# Reshaping a minibinder against a TetR/AcrR family regulator

The target is a TetR/AcrR family transcriptional regulator C-terminal domain-containing protein from Catenulispora pinisilvae, and the sequence shown may be one domain of it. Its site is a stretch of helices and loops where hydrophobic side chains lie between charged ones.

Target sequence: MLDRTLGPVAKAEDLEAGFTAFGREFASEIARSAERAAVMRLMIAEGSHFPALLPTSSADRPTQRGLAARLAALDERGLLDVPDPDEAAEFLGLLVTGRVNNRSWYGAVHLDDAEIDRLVAGGVRIFLRAYARPAE

Starting minibinder, 87 residues: SLSKEVLRQFIGLAGKVVLKLKPPSKENAIRLMEIVIEEFFPEELQPGLYEVLPDVVDEVMEASKKYDFKDKAQFKAATEEVLDILT

All structures and binding effects described here were computed, not measured.

At the start, binder helix 1 lay against target F50 and L53. Helix 2 covered target V39 and M43 and formed salt bridges with E35 and R36, while the following loop and helix 3 reached from target L53 to R65. Each variant was built on and compared with the template, the best design so far. Substitutions always refer to the binder.

## L13F + K16A + P42G

The short version for L13F + K16A + P42G: likely no change in binding. In helix 1, F13 traded target L53 for L42 while keeping M43 and F50, and A16 lost target F50 but kept E46. In the loop, G42 replaced proline's packing on target L54 and P55 with a backbone hydrogen bond to L53. Gains and losses may have cancelled, and the starting design remained the template.

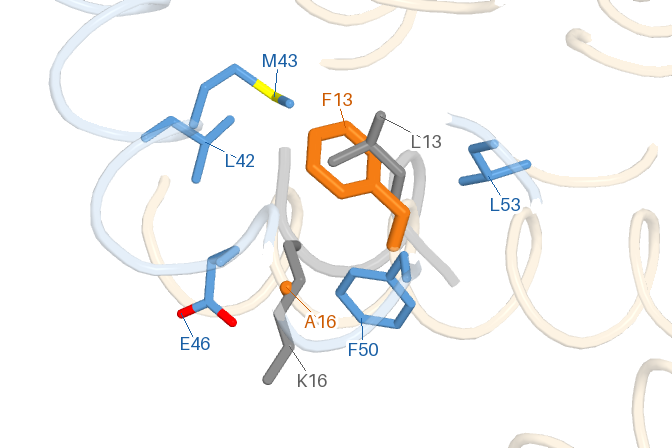
L13F and K16A near target L42, M43, E46, F50 and L53, with old side chains gray, new ones orange and target residues blue. The close-ups each come from a single predicted structure, whose polar contacts are dashed; some don't hold up in repeat predictions, and the text doesn't count them.

## P42A

With P42A alone, predicted affinity stayed about level. A42 gave up target L54, kept P55 and formed the backbone hydrogen bond to L53. Unlike proline, alanine has a backbone NH to donate, but the exchange brought no clear benefit and was not kept.

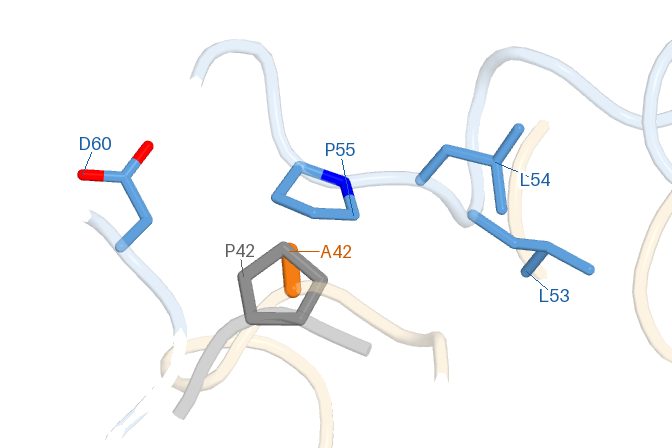
P42A beside target L53, L54, P55 and D60.

## V6A + L13Y + E43R + L45F

Against this target, V6A + L13Y + E43R + L45F was predicted to be strongly unfavorable. No reliable binding pose emerged, so the new contacts could not be read. V6 and L45 had only grazed the target, whereas L13 had sat among target M43, F50 and L53, and E43, in helix 3, had paired with target R65. A hydroxyl in a hydrophobic patch and a charge reversal were both plausible causes. The variant was discarded.

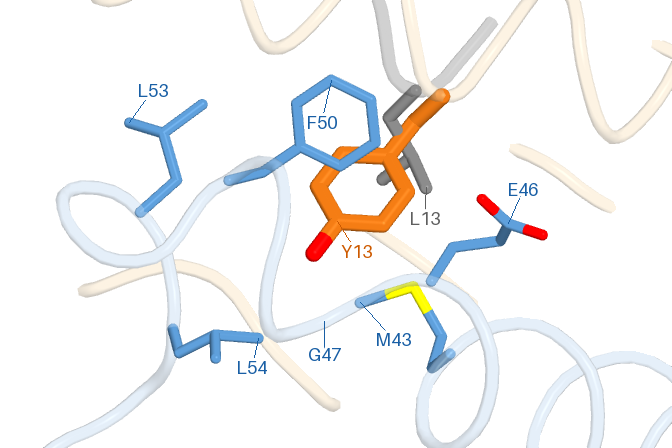
L13Y among target M43, E46, G47, F50, L53 and L54.

## P42R + E43M + L45V

In summary, P42R + E43M + L45V was a large predicted setback and was dropped. Again the model found no convincing pose. The set removed the salt bridge to target R65 and put a long, positive side chain where proline had rested on target L54 and P55, but no single cause could be identified.

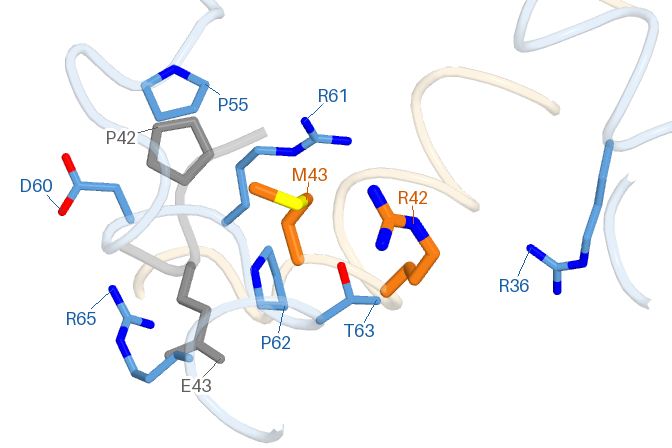
P42R and E43M, with the variant laid onto the template's pose, near target R36, P55, D60, R61, P62 and R65.

## E5T + G12R + Q46R

The short version for E5T + G12R + Q46R: binding likely stayed the same. R12, in helix 1, reached target H49, packing against it and hydrogen bonding to its backbone. T5 stayed peripheral, and R46 found no lasting partner. Binder L13 meanwhile lost target M43 and L53, perhaps offsetting the gain. The template stood.

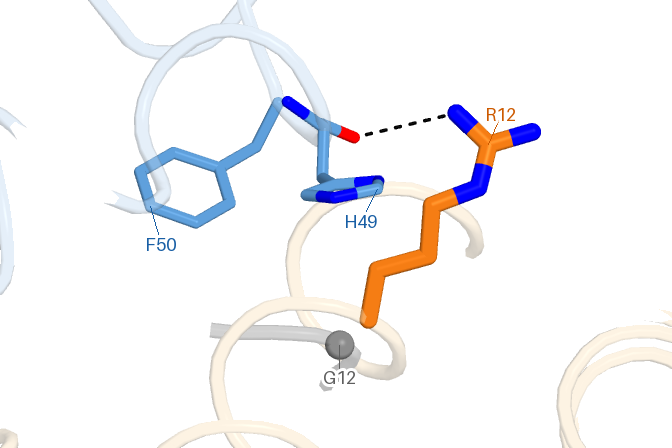
G12R beside target H49 and F50.

## L13R + E39Q + F41Y

With L13R + E39Q + F41Y, expected affinity fell sharply, and the variant was rejected. Its pose was too uncertain to interpret. It placed a charge at hydrophobic position 13, neutralized the helix 2 partner of target R36, and added a hydroxyl to a loop residue that had lain on target L53 and L54. Any of these could have contributed.

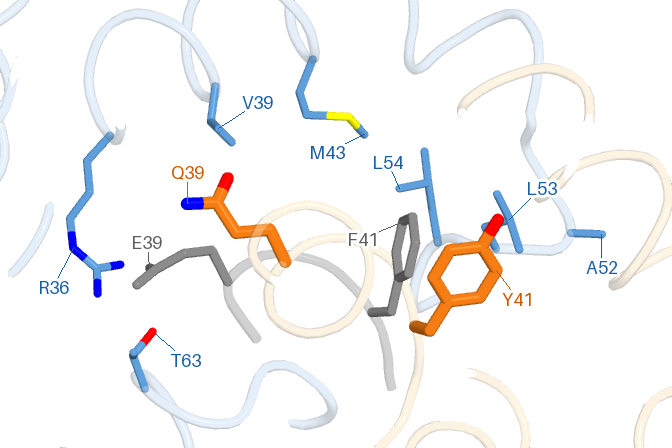
E39Q and F41Y, with the variant laid onto the template's pose, near target R36, V39, M43, L53 and L54.

## L13F + I35V + P42M + E43K

L13F + I35V + P42M + E43K had no clear predicted effect and was not kept. F13 again traded target L53 for L42, and the shorter V35 lost target R36. M42 retained proline's packing and added the backbone bond to target L53. K43 replaced a salt bridge with a like charge near target R65, so charge reversal alone seemed unlikely to explain the earlier collapse involving E43R.

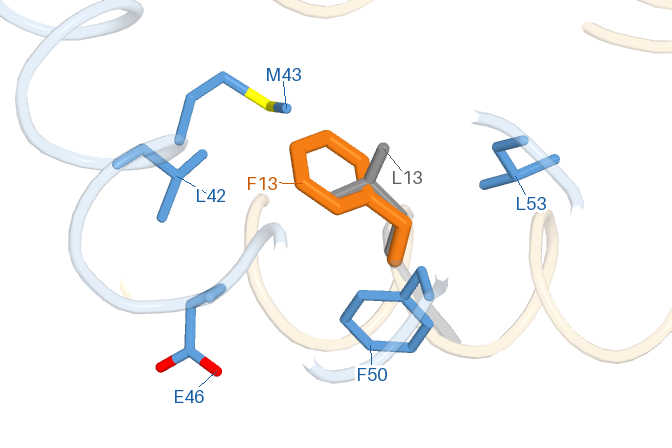
L13F among target L42, M43, E46, F50 and L53.

## L45M

In summary, L45M was neutral in the predictions. Leucine, in helix 3, had only brushed target A52 and L53, while the longer methionine packed against L53. That contact was not enough to displace the template.

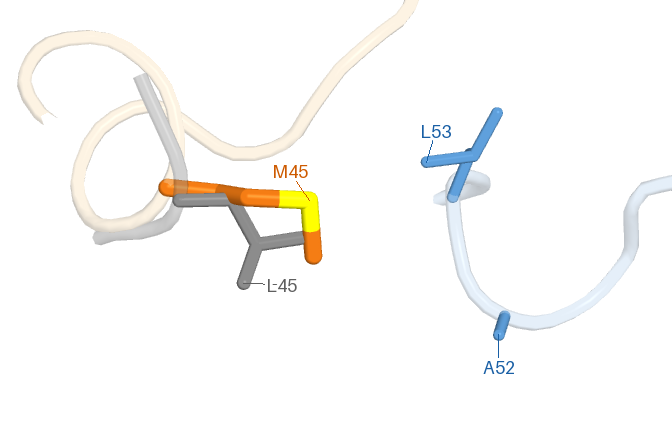
L45M beside target A52 and L53.

## L45F

The short version for L45F: likely no change in binding either. The ring also reached target L53 and was not kept. Its tolerance here suggested that L45F had not, by itself, caused the loss of the earlier four-substitution variant.

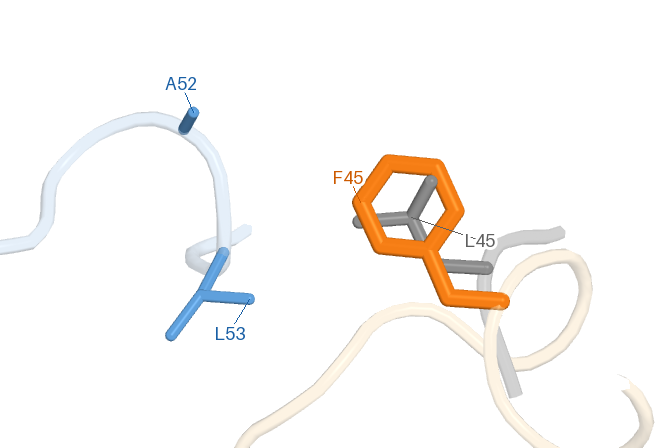
L45F beside target A52 and L53.

## F10K + F41L + E43Q

With F10K + F41L + E43Q, modelled affinity stayed put, as did the template. K10, in helix 1, largely withdrew from target L53, while L41 kept L53 but lost L54. Q43 still packed on target P62 and replaced the salt bridge to R65 with a hydrogen bond. Neither aromatic ring nor the negative charge appeared essential.

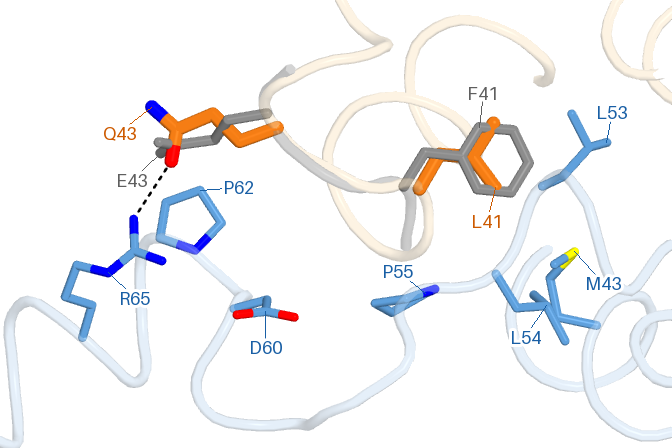
F41L and E43Q near target M43, L53, L54, P55, D60, P62 and R65.

## E38D

E38D had no appreciable effect on predicted binding and was set aside. The shorter acid, in helix 2, lost its salt bridge to target R36 and only skimmed P62. That bridge seemed dispensable, possibly because binder E39 also paired with target R36.

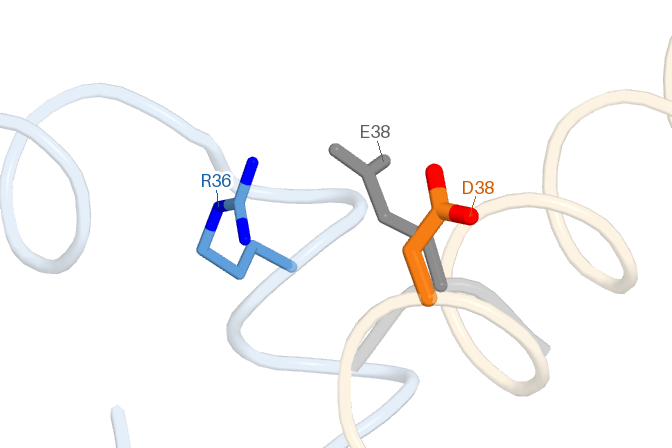
E38D beside target R36.

## L49F

In summary, L49F was a predicted improvement and became the template. Leucine at this helix 3 position had made no stable contact, whereas the larger ring reached target L53, probably burying more hydrophobic surface. Binder E44 also gained a salt bridge to target R65, although binder F40 lost target V39 and the loop let go of target L54. Since reaching L53 from position 45 had not helped, the direction of approach or these wider shifts may have mattered.

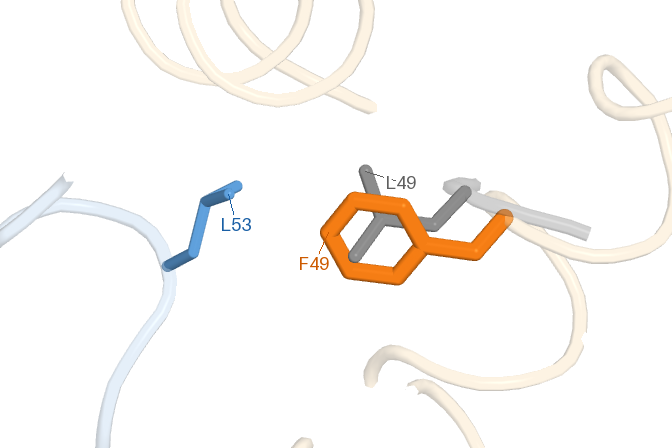
L49F beside target L53.

## K16R + E38L + E44W + Q46M

The short version for K16R + E38L + E44W + Q46M: likely worse binding. R16 added a salt bridge to target E46, and M46 packed on target P62. However, L38 lost target R36, and W44 exchanged the bridge to target R65 for packing on D60. Replacing acids with hydrophobic groups near these arginines may have outweighed the gains. The L49F template stayed.

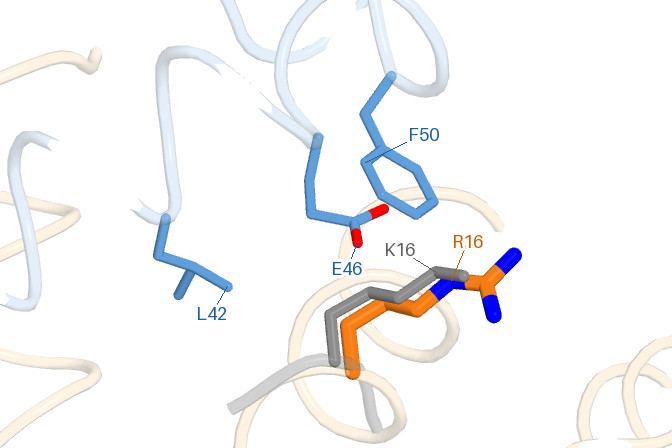
K16R near target L42, E46 and F50.

## L32F + E39D + F41L + P42S

With L32F + E39D + F41L + P42S, predicted affinity increased, and all four were carried forward. In helix 2, F32 left target E35 and spread over A38, V39 and L42, a good match for a broad nonpolar ring. D39 preserved the bridge to target R36, and L41 stayed on target L53.

S42 made the backbone bond to target L53 and also hydrogen bonded to D60, as did the backbone of binder E43. The L53 bond had appeared in neutral variants, so the D60 bonds and F32 were likelier contributors, though neither was isolated.

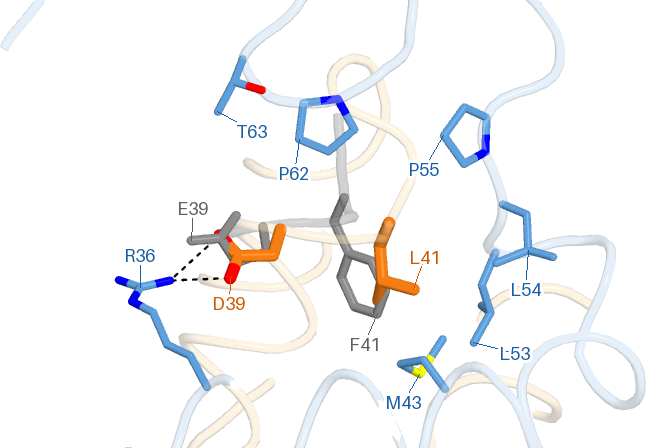
F41L and E39D near target R36, M43, L53, L54, P55, P62 and T63.

## N28Q

N28Q had no clear computed effect on binding. The longer amide reached target E35 with a hydrogen bond that asparagine had not made. Binder R31, however, lost its packing on E35 and came near the like charge of target R36, perhaps cancelling the benefit. The template kept N28.

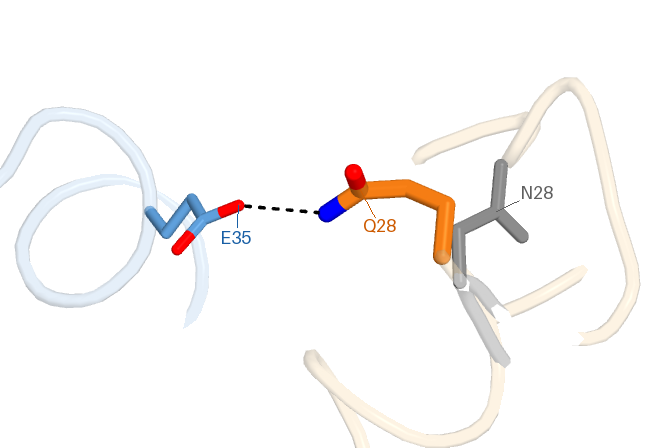
N28Q beside target E35.

## F10M + L13F + E38W + E43W

In summary, F10M + L13F + E38W + E43W was a predicted setback and was not kept. M10 stayed marginal, and F13 added target L42. W38 lost the bridge to target R36. W43 packed on target D60, P62 and R65 but gave up the R65 bridge and some of the hydrogen bonding to D60. Each bridge had been lost before without a net penalty, so tryptophan's bulk or the combined losses may have been responsible.

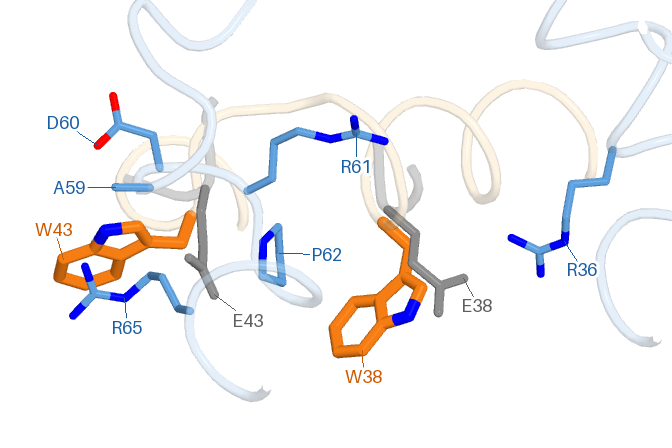
E43W and E38W near target R36, A59, D60, R61, P62 and R65.

## K16Y + V36A + E43I

The short version for K16Y + V36A + E43I: likely better binding, making this the new template. Y16 kept target E46 and F50 and extended to L42 and H49, its ring suiting this partly polar edge. A36, in helix 2, drew back from target V39 and M43. I43 lost the bridge to target R65 but preserved the backbone bonding to D60 while packing along D60, R61, P62 and R65. The broader packing at 16 and 43 plausibly outweighed the losses, though the individual shares were unresolved.

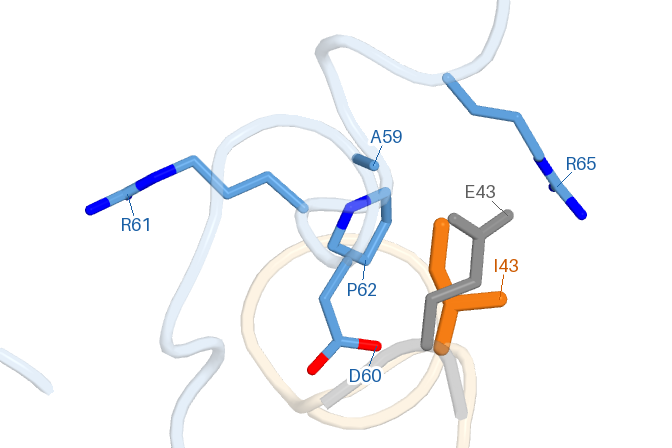
E43I against target A59, D60, R61, P62 and R65.

## The resulting design

The best design combined K16Y + L32F + V36A + E39D + F41L + P42S + E43I + L49F. It was predicted to bind far better than the start, with a confidently modelled interface.

Final sequence: SLSKEVLRQFIGLAGYVVLKLKPPSKENAIRFMEIAIEDFLSIELQPGFYEVLPDVVDEVMEASKKYDFKDKAQFKAATEEVLDILT

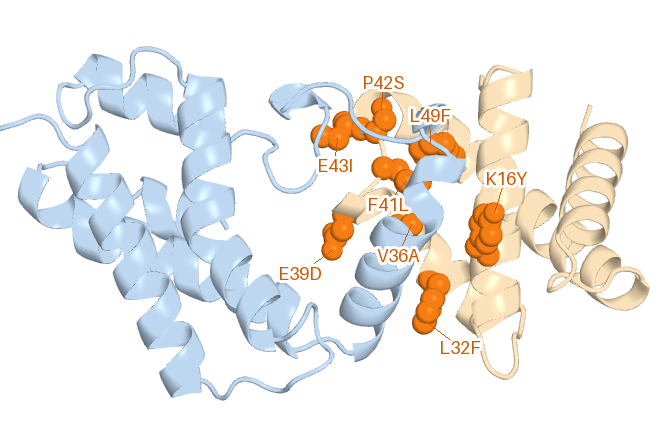
The whole final complex, with the target pale blue, the binder pale orange and side chains that differ from the start as orange spheres.

## What this target wants from a binder

The predictions favored hydrophobic coverage of target V39, M43, F50 and L53, supplied by binder F10, L13, F32, I35, F40, L41 and F49, with Y16 at the edge. Only L49F showed its predicted benefit as a single substitution.

Around that core, the favored design had binder Q9 bonded to the backbone of target A52, a positive residue at 31 for target E35, and an acid at 39 for target R36. A small hydrogen-bonding residue at 42 and a compact hydrophobic one at 43 suited the target segment from D60 to R65.

The predictions argued for caution with polar or charged groups at 13, tyrosine at 41, arginine at 42, loss of the acid at 39, and large hydrophobic replacements at 38 or 44, as well as tryptophan at 43, although all were tested only in combinations. Extra contacts from positions 12, 28 and 45 brought no clear predicted gain.